The binder covers a surface of the FAD-binding FR-type domain of a probable flavin reductase from Aliivibrio fischeri, where a helix bearing acidic and hydrophobic side chains lies beside largely nonpolar strands.

The target sequence is: MIVDGRVSKIVLASIKNNIYKVFITVNSPIKFIAGQFVMVTINGKKCPFSIANCPTKNHEIELHIGSSNKDCSLDIIEYFVDALVEEVAIELDAPHGNAWLR

The starting design, a 91-residue minibinder, is: QDEMDELYEKLFEFKKALSPSSKNSELYREARIIFRLFLKILRRRKSENAEKFEKFFARLEAEPPKPKDNVDEEEAEKILEKFYKEVNELQ

Computed backbone of the complex, before any changes:
Amino acid sequence: MIVDGRVSKIVLASIKNNIYKVFITVNSPIKFIAGQFVMVTINGKKCPFSIANCPTKNHEIELHIGSSNKDCSLDIIEYFVDALVEEVAIELDAPHGNAWLR
Amino acid sequence: QDEMDELYEKLFEFKKALSPSSKNSELYREARIIFRLFLKILRRRKSENAEKFEKFFARLEAEPPKPKDNVDEEEAEKILEKFYKEVNELQ
């Protein structure tokens, strides 16, 4: 299901571990189960992101962006920073993935 | 005034030490991210300093700093850590 979201804030959660938290307010609630993910198209590539917030909060999506390769995660975080700064809606394709045994 | 102006000046000097093409390009990109978040917060709060920092940022974007061989990464990370904590608290 495609929904529109707007990045509401970005928090640098850990310099040491290179983790950014991206908070996205969605225009339509997303029904998801723990372990599912969203797809976002970044520079023409569909990128999966685990949904980090509790499924009971379905009007906001929290993503954790980080990897051992800082260049890759910085490319991704710069995309979300652009969306925040320019106040541009982004499309989220959600939910994806199979729920693990519940 | 003042603490933010000091952080701004230190970030400017820090950015002069870094280059997108250097070993420390990740630190430069992180600094840029934090600075853009800071500008967004100043705009949301309608800060009188927003225009000053926007002009500074536009200048840095137009004339990126030249590479340097002897950047002190520990000092740079401490400056960035202080700055992003300020940004996070303002959100």

Every structure and binding outcome here is computed rather than measured. Each candidate derives from the best design so far, the template.

Initially, the binder's second helix pairs R29 with target D71, D75 and E78, and R36 with target D82, while I33 rests against target Y20, E78 and V81. Its fourth helix and tail follow the target from I10 to I15.

Judged against the template, the combination E30->N, I33->F and Y84->E confers greatly diminished predicted binding. No reliable pose emerges. Possible causes include losing the E30 salt bridge to target K70, crowding at position 33, and placing an acid beside target L12 and I15.

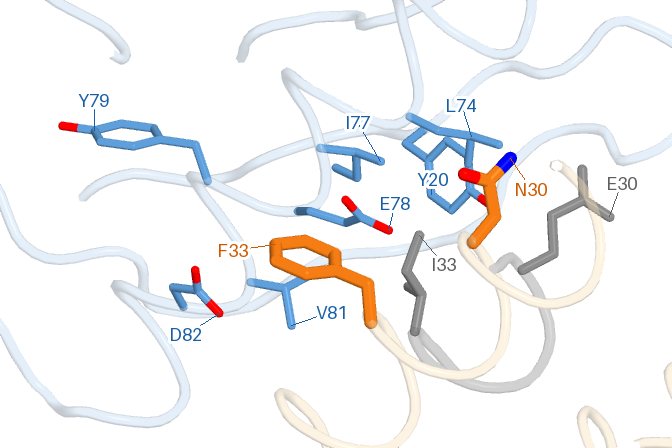
I33->F and E30->N are laid onto the earlier pose near target Y20, L74, E78 and V81, with old side chains gray, new ones orange and target residues blue. Throughout, dashed lines are the polar contacts of just the one model drawn; the text counts only contacts that most of the models share.

With K40->E and E81->K, the modelled binder appears to bind about as tightly, and the template stays. Position 40 trades its salt bridge with target E87 for a like-charge approach but still touches target L84 and V85, while K81 only grazes target I15. The bridge seems dispensable, although new R44 contacts with target L84 may compensate.

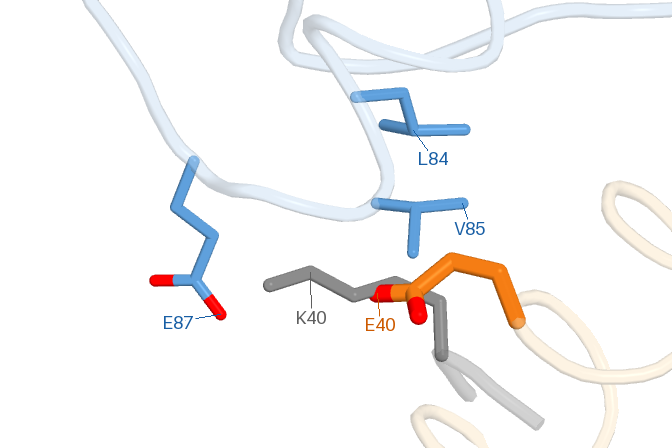
K40->E is shown with target L84, V85 and E87.

Relative to the template, E26->Y, R29->I and R44->A make a far poorer predicted binder. Its placement is uncertain, but isoleucine cannot reproduce the salt bridges from R29 to the target's acidic helix, a plausible cost.

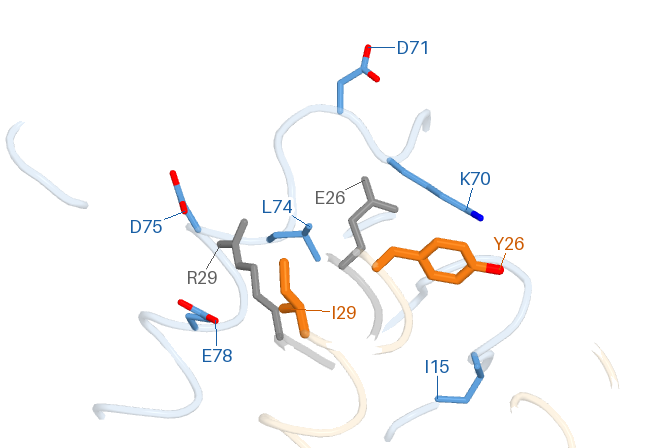
R29->I and E26->Y are shown with target K70, D71, L74, D75 and E78.

Carrying R29->K, R36->L and L37->M, the binder is expected to bind much less readily. No dependable complex is obtained. Leucine cannot pair with target D82 as R36 does, though the shorter cation at 29 or altered packing against target I10 at 37 may also matter.

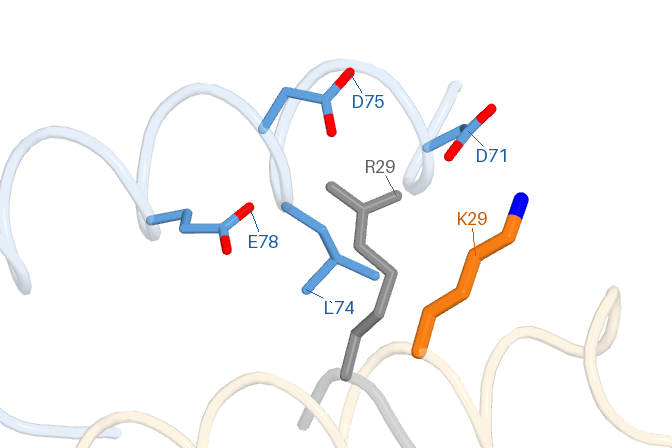
R29->K is shown with target D71, L74, D75 and E78.

Our calculations indicate that I33->M, E81->D and N88->Y disfavor complex formation. M33 reaches target I77 but leaves target Y20, and D81 scarcely meets target I15. Y88 stays against target V11 without the asparagine's hydrogen bond to the target L12 backbone, so both binder helices give up contacts.

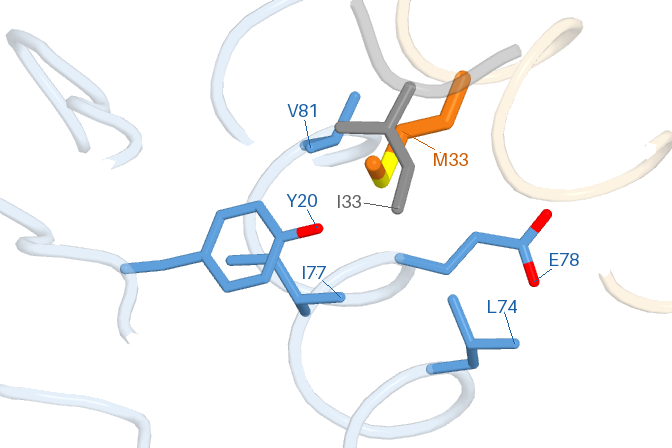
I33->M is shown with target Y20, I77, E78 and V81.

After E26->Q, L37->F and Q91->R, the binder is predicted to bind more loosely. In the template, L37 packs against target I10 and Q91 hydrogen-bonds to its backbone. Larger residues may fit poorly there, but the pose is too uncertain to tell.

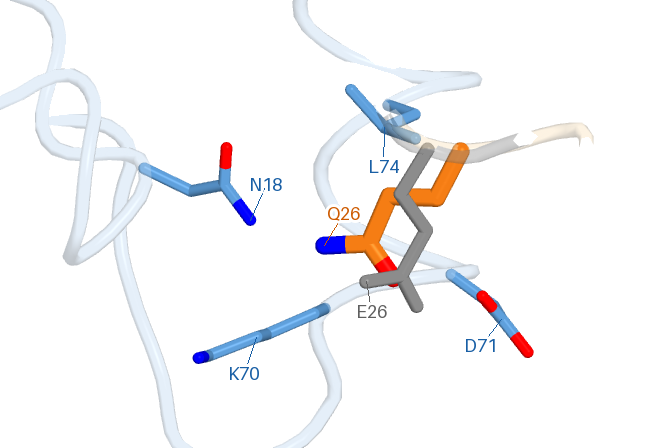
E26->Q is shown with target N18, K70, D71 and L74.

Against the template, R29->K, K40->L and N88->Y confer diminished predicted binding. K29 keeps the bridges to target D71 and D75 but misses target E78, suggesting that arginine's broad guanidinium group spans these acids better. L40 forfeits the bridge to target E87, and positions 88 and 91 lose their hydrogen bonds to the target backbone.

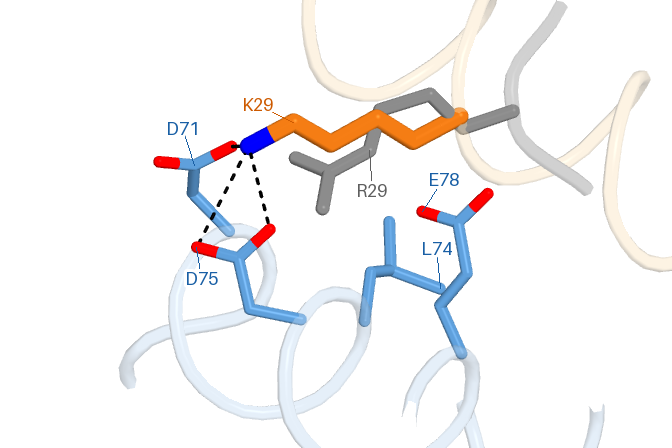
R29->K is drawn beside target D71, L74, D75 and E78.

With E30->Y and R36->V, the modelled binder appears to bind far less tightly. It has no trustworthy pose. Each substitution removes a salt-bridge partner, for target K70 and D82 respectively, which may explain the decline.

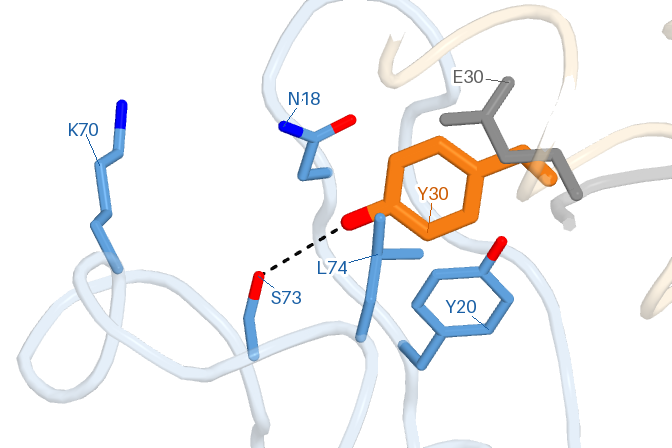
E30->Y is shown with target N18, Y20, K70 and L74.

Relative to the template, I34->L, E81->D and Y84->R make a better predicted binder, which becomes the template. L34 now rests on target L12. R84 keeps the tyrosine's contacts with target L12 and I15 and adds hydrogen bonds to the backbone of target L12 and A13. Arginine plausibly suits this site because its stem packs while its tip donates hydrogen bonds, and these gains may outweigh the retreat of D81 from target I15.

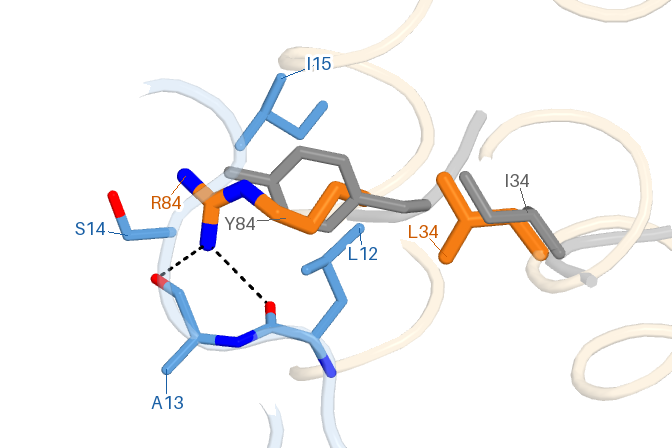
Y84->R and I34->L are shown with target L12, A13, S14 and I15.

Carrying E26->Y, R29->A and L37->V, the binder is expected to bind less readily. A29 still touches target L74 but cannot bridge to target D75 and E78. Y26 leaves target K70 and L74, and the shorter V37 hardly reaches target I10, so both charge pairing and packing probably suffer.

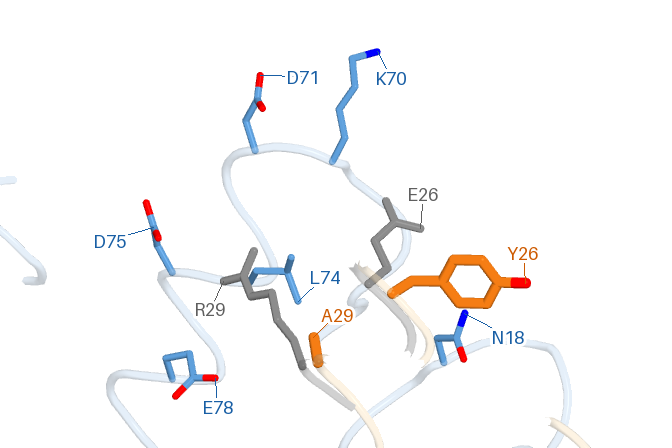
R29->A and E26->Y are shown with target N18, K70, L74, D75 and E78.

Our calculations indicate that K40->N and E48->K favor complex formation, and both enter the template. N40 exchanges the bridge to target E87 for packing against target V85, and binder E77 gains contact with target I15. Position 48 makes no lasting contact before or after. Its new charge might complement the acidic surface from a distance, but the contacts do not clearly explain the gain.

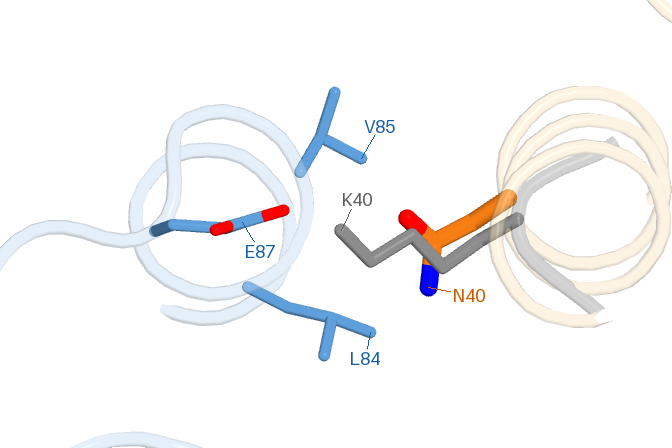
K40->N is shown with target L84, V85 and E87.

After E13->K and R36->K, the binder is predicted to bind more loosely. K36 retains target V81 and D82 and adds a bridge to target E78, while position 13 has no stable partner. R29 loses target D71 and binder E77 loses target I15, but these mixed changes leave the cause unclear.

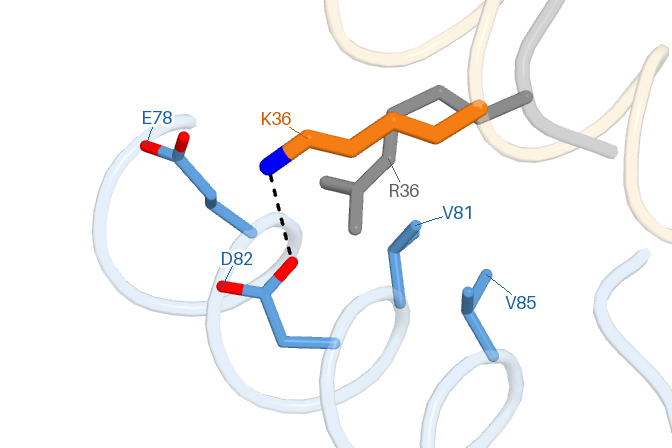
R36->K is shown with target E78, V81, D82 and V85.

Judged against the template, I33->A, R44->A and E77->M confer diminished predicted binding. Alanine appears too small to fill the space I33 occupies against target Y20, I77 and E78. The R44 hydrogen bond to the target S8 backbone also disappears, M77 leaves target I15, and the pose shifts.

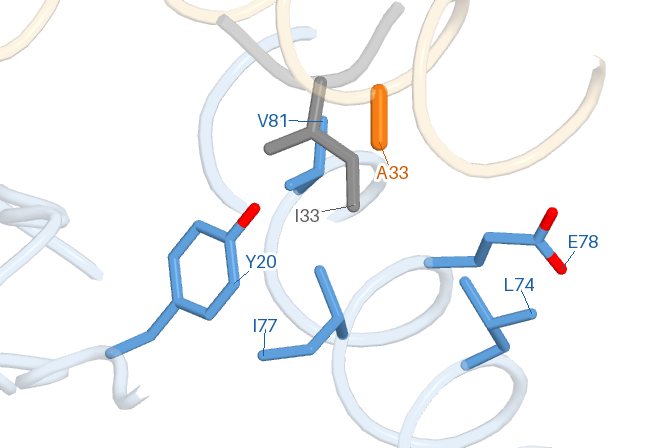
I33->A is shown with target Y20, I77, E78 and V81.

With I33->W, L80->W and R84->M, the modelled binder appears to bind less tightly. W33 additionally reaches target L12 and V81, whereas W80 finds no steady partner. M84 preserves packing on target L12 and I15 but lacks the arginine's hydrogen bonds to the backbone, a loss that broader nonpolar contact may not repay.

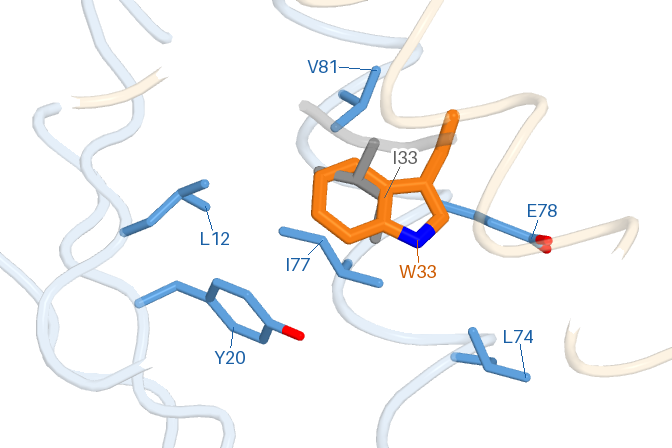
I33->W is shown with target L12, Y20, I77, E78 and V81.

Relative to the template, S21->L, R36->K and N88->K make a better predicted binder, and all are carried forward. K88 trades a hydrogen bond to the target L12 backbone for packing against target I15, K36 keeps target V81 and D82, and L21 makes no lasting contact. Elsewhere, L37 gains target Y20, N40 gains target L84 and Q91 gains target V11, although L34 leaves target L12. This repacking may underlie the gain. Since R36->K also occurs in a losing candidate, it earns no individual credit.

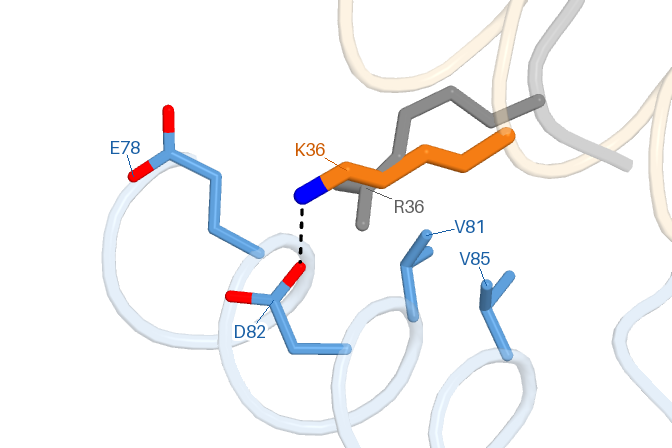
R36->K is drawn beside target E78, V81, D82 and V85.

Carrying R29->L, R84->Q and K88->T, the binder is expected to bind much less readily. L29 keeps target L74 but loses the bridges to target D75 and E78, while positions 84 and 88 both release target I15. Replacing these long cations plausibly sacrifices both charge complementarity and reach.

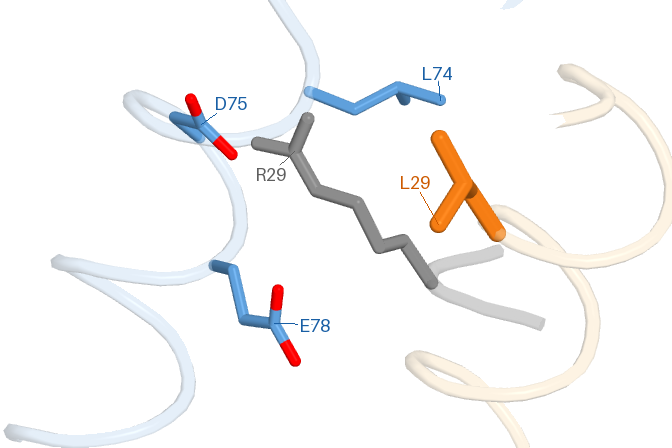
R29->L is shown with target L74, D75 and E78.

Our calculations indicate that I33->A and Q91->L strongly disfavor complex formation. A33 loses target Y20 and E78 and only brushes target I77 and V81. L91 still lies against target V11 and L12, but the hydrogen bond to the latter's backbone is gone. Either loss could contribute.

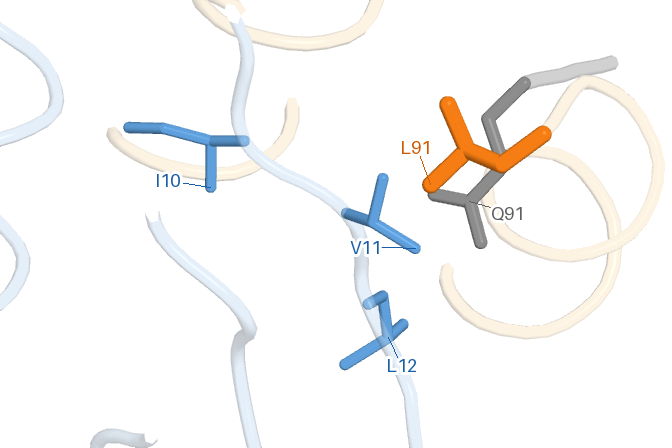
Q91->L is shown with target I10, V11 and L12.

The best design overall carries S21->L, I34->L, R36->K, K40->N, E48->K, E81->D, Y84->R and N88->K. It is predicted to bind far better than the start, with a confidently modelled interface.

Its sequence is: QDEMDELYEKLFEFKKALSPLSKNSELYREARILFKLFLNILRRRKSKNAEKFEKFFARLEAEPPKPKDNVDEEEAEKILDKFRKEVKELQ

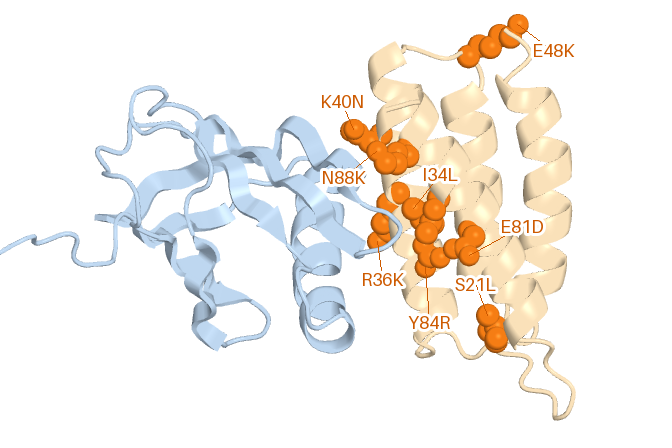
The final complex shows the target in pale blue and the binder in pale orange, with side chains that differ from the start as orange spheres.

Because substitutions always come in groups, preferences at single positions remain inferences. Along the binder's second helix, the predictions favor arginine at 29 for target D75 and E78, and arginine or lysine at 36 for target D82. They also favor medium-sized aliphatic residues: isoleucine at 33 against target Y20 and I77, and leucine at 37 against target I10, Y20 and V81. E26 and N40 flank this core on target L74 and L84, and position 40 needs no salt bridge.

On the strand side, the predictions favor long basic side chains at 84, 85 and 88 around target I15, where R84 ultimately retains only its packing, and glutamine at 91 hydrogen-bonded to the target backbone. They argue against neutralizing 29 or 36, shrinking or enlarging 33 or 37, placing tyrosine at 88, and replacing Q91.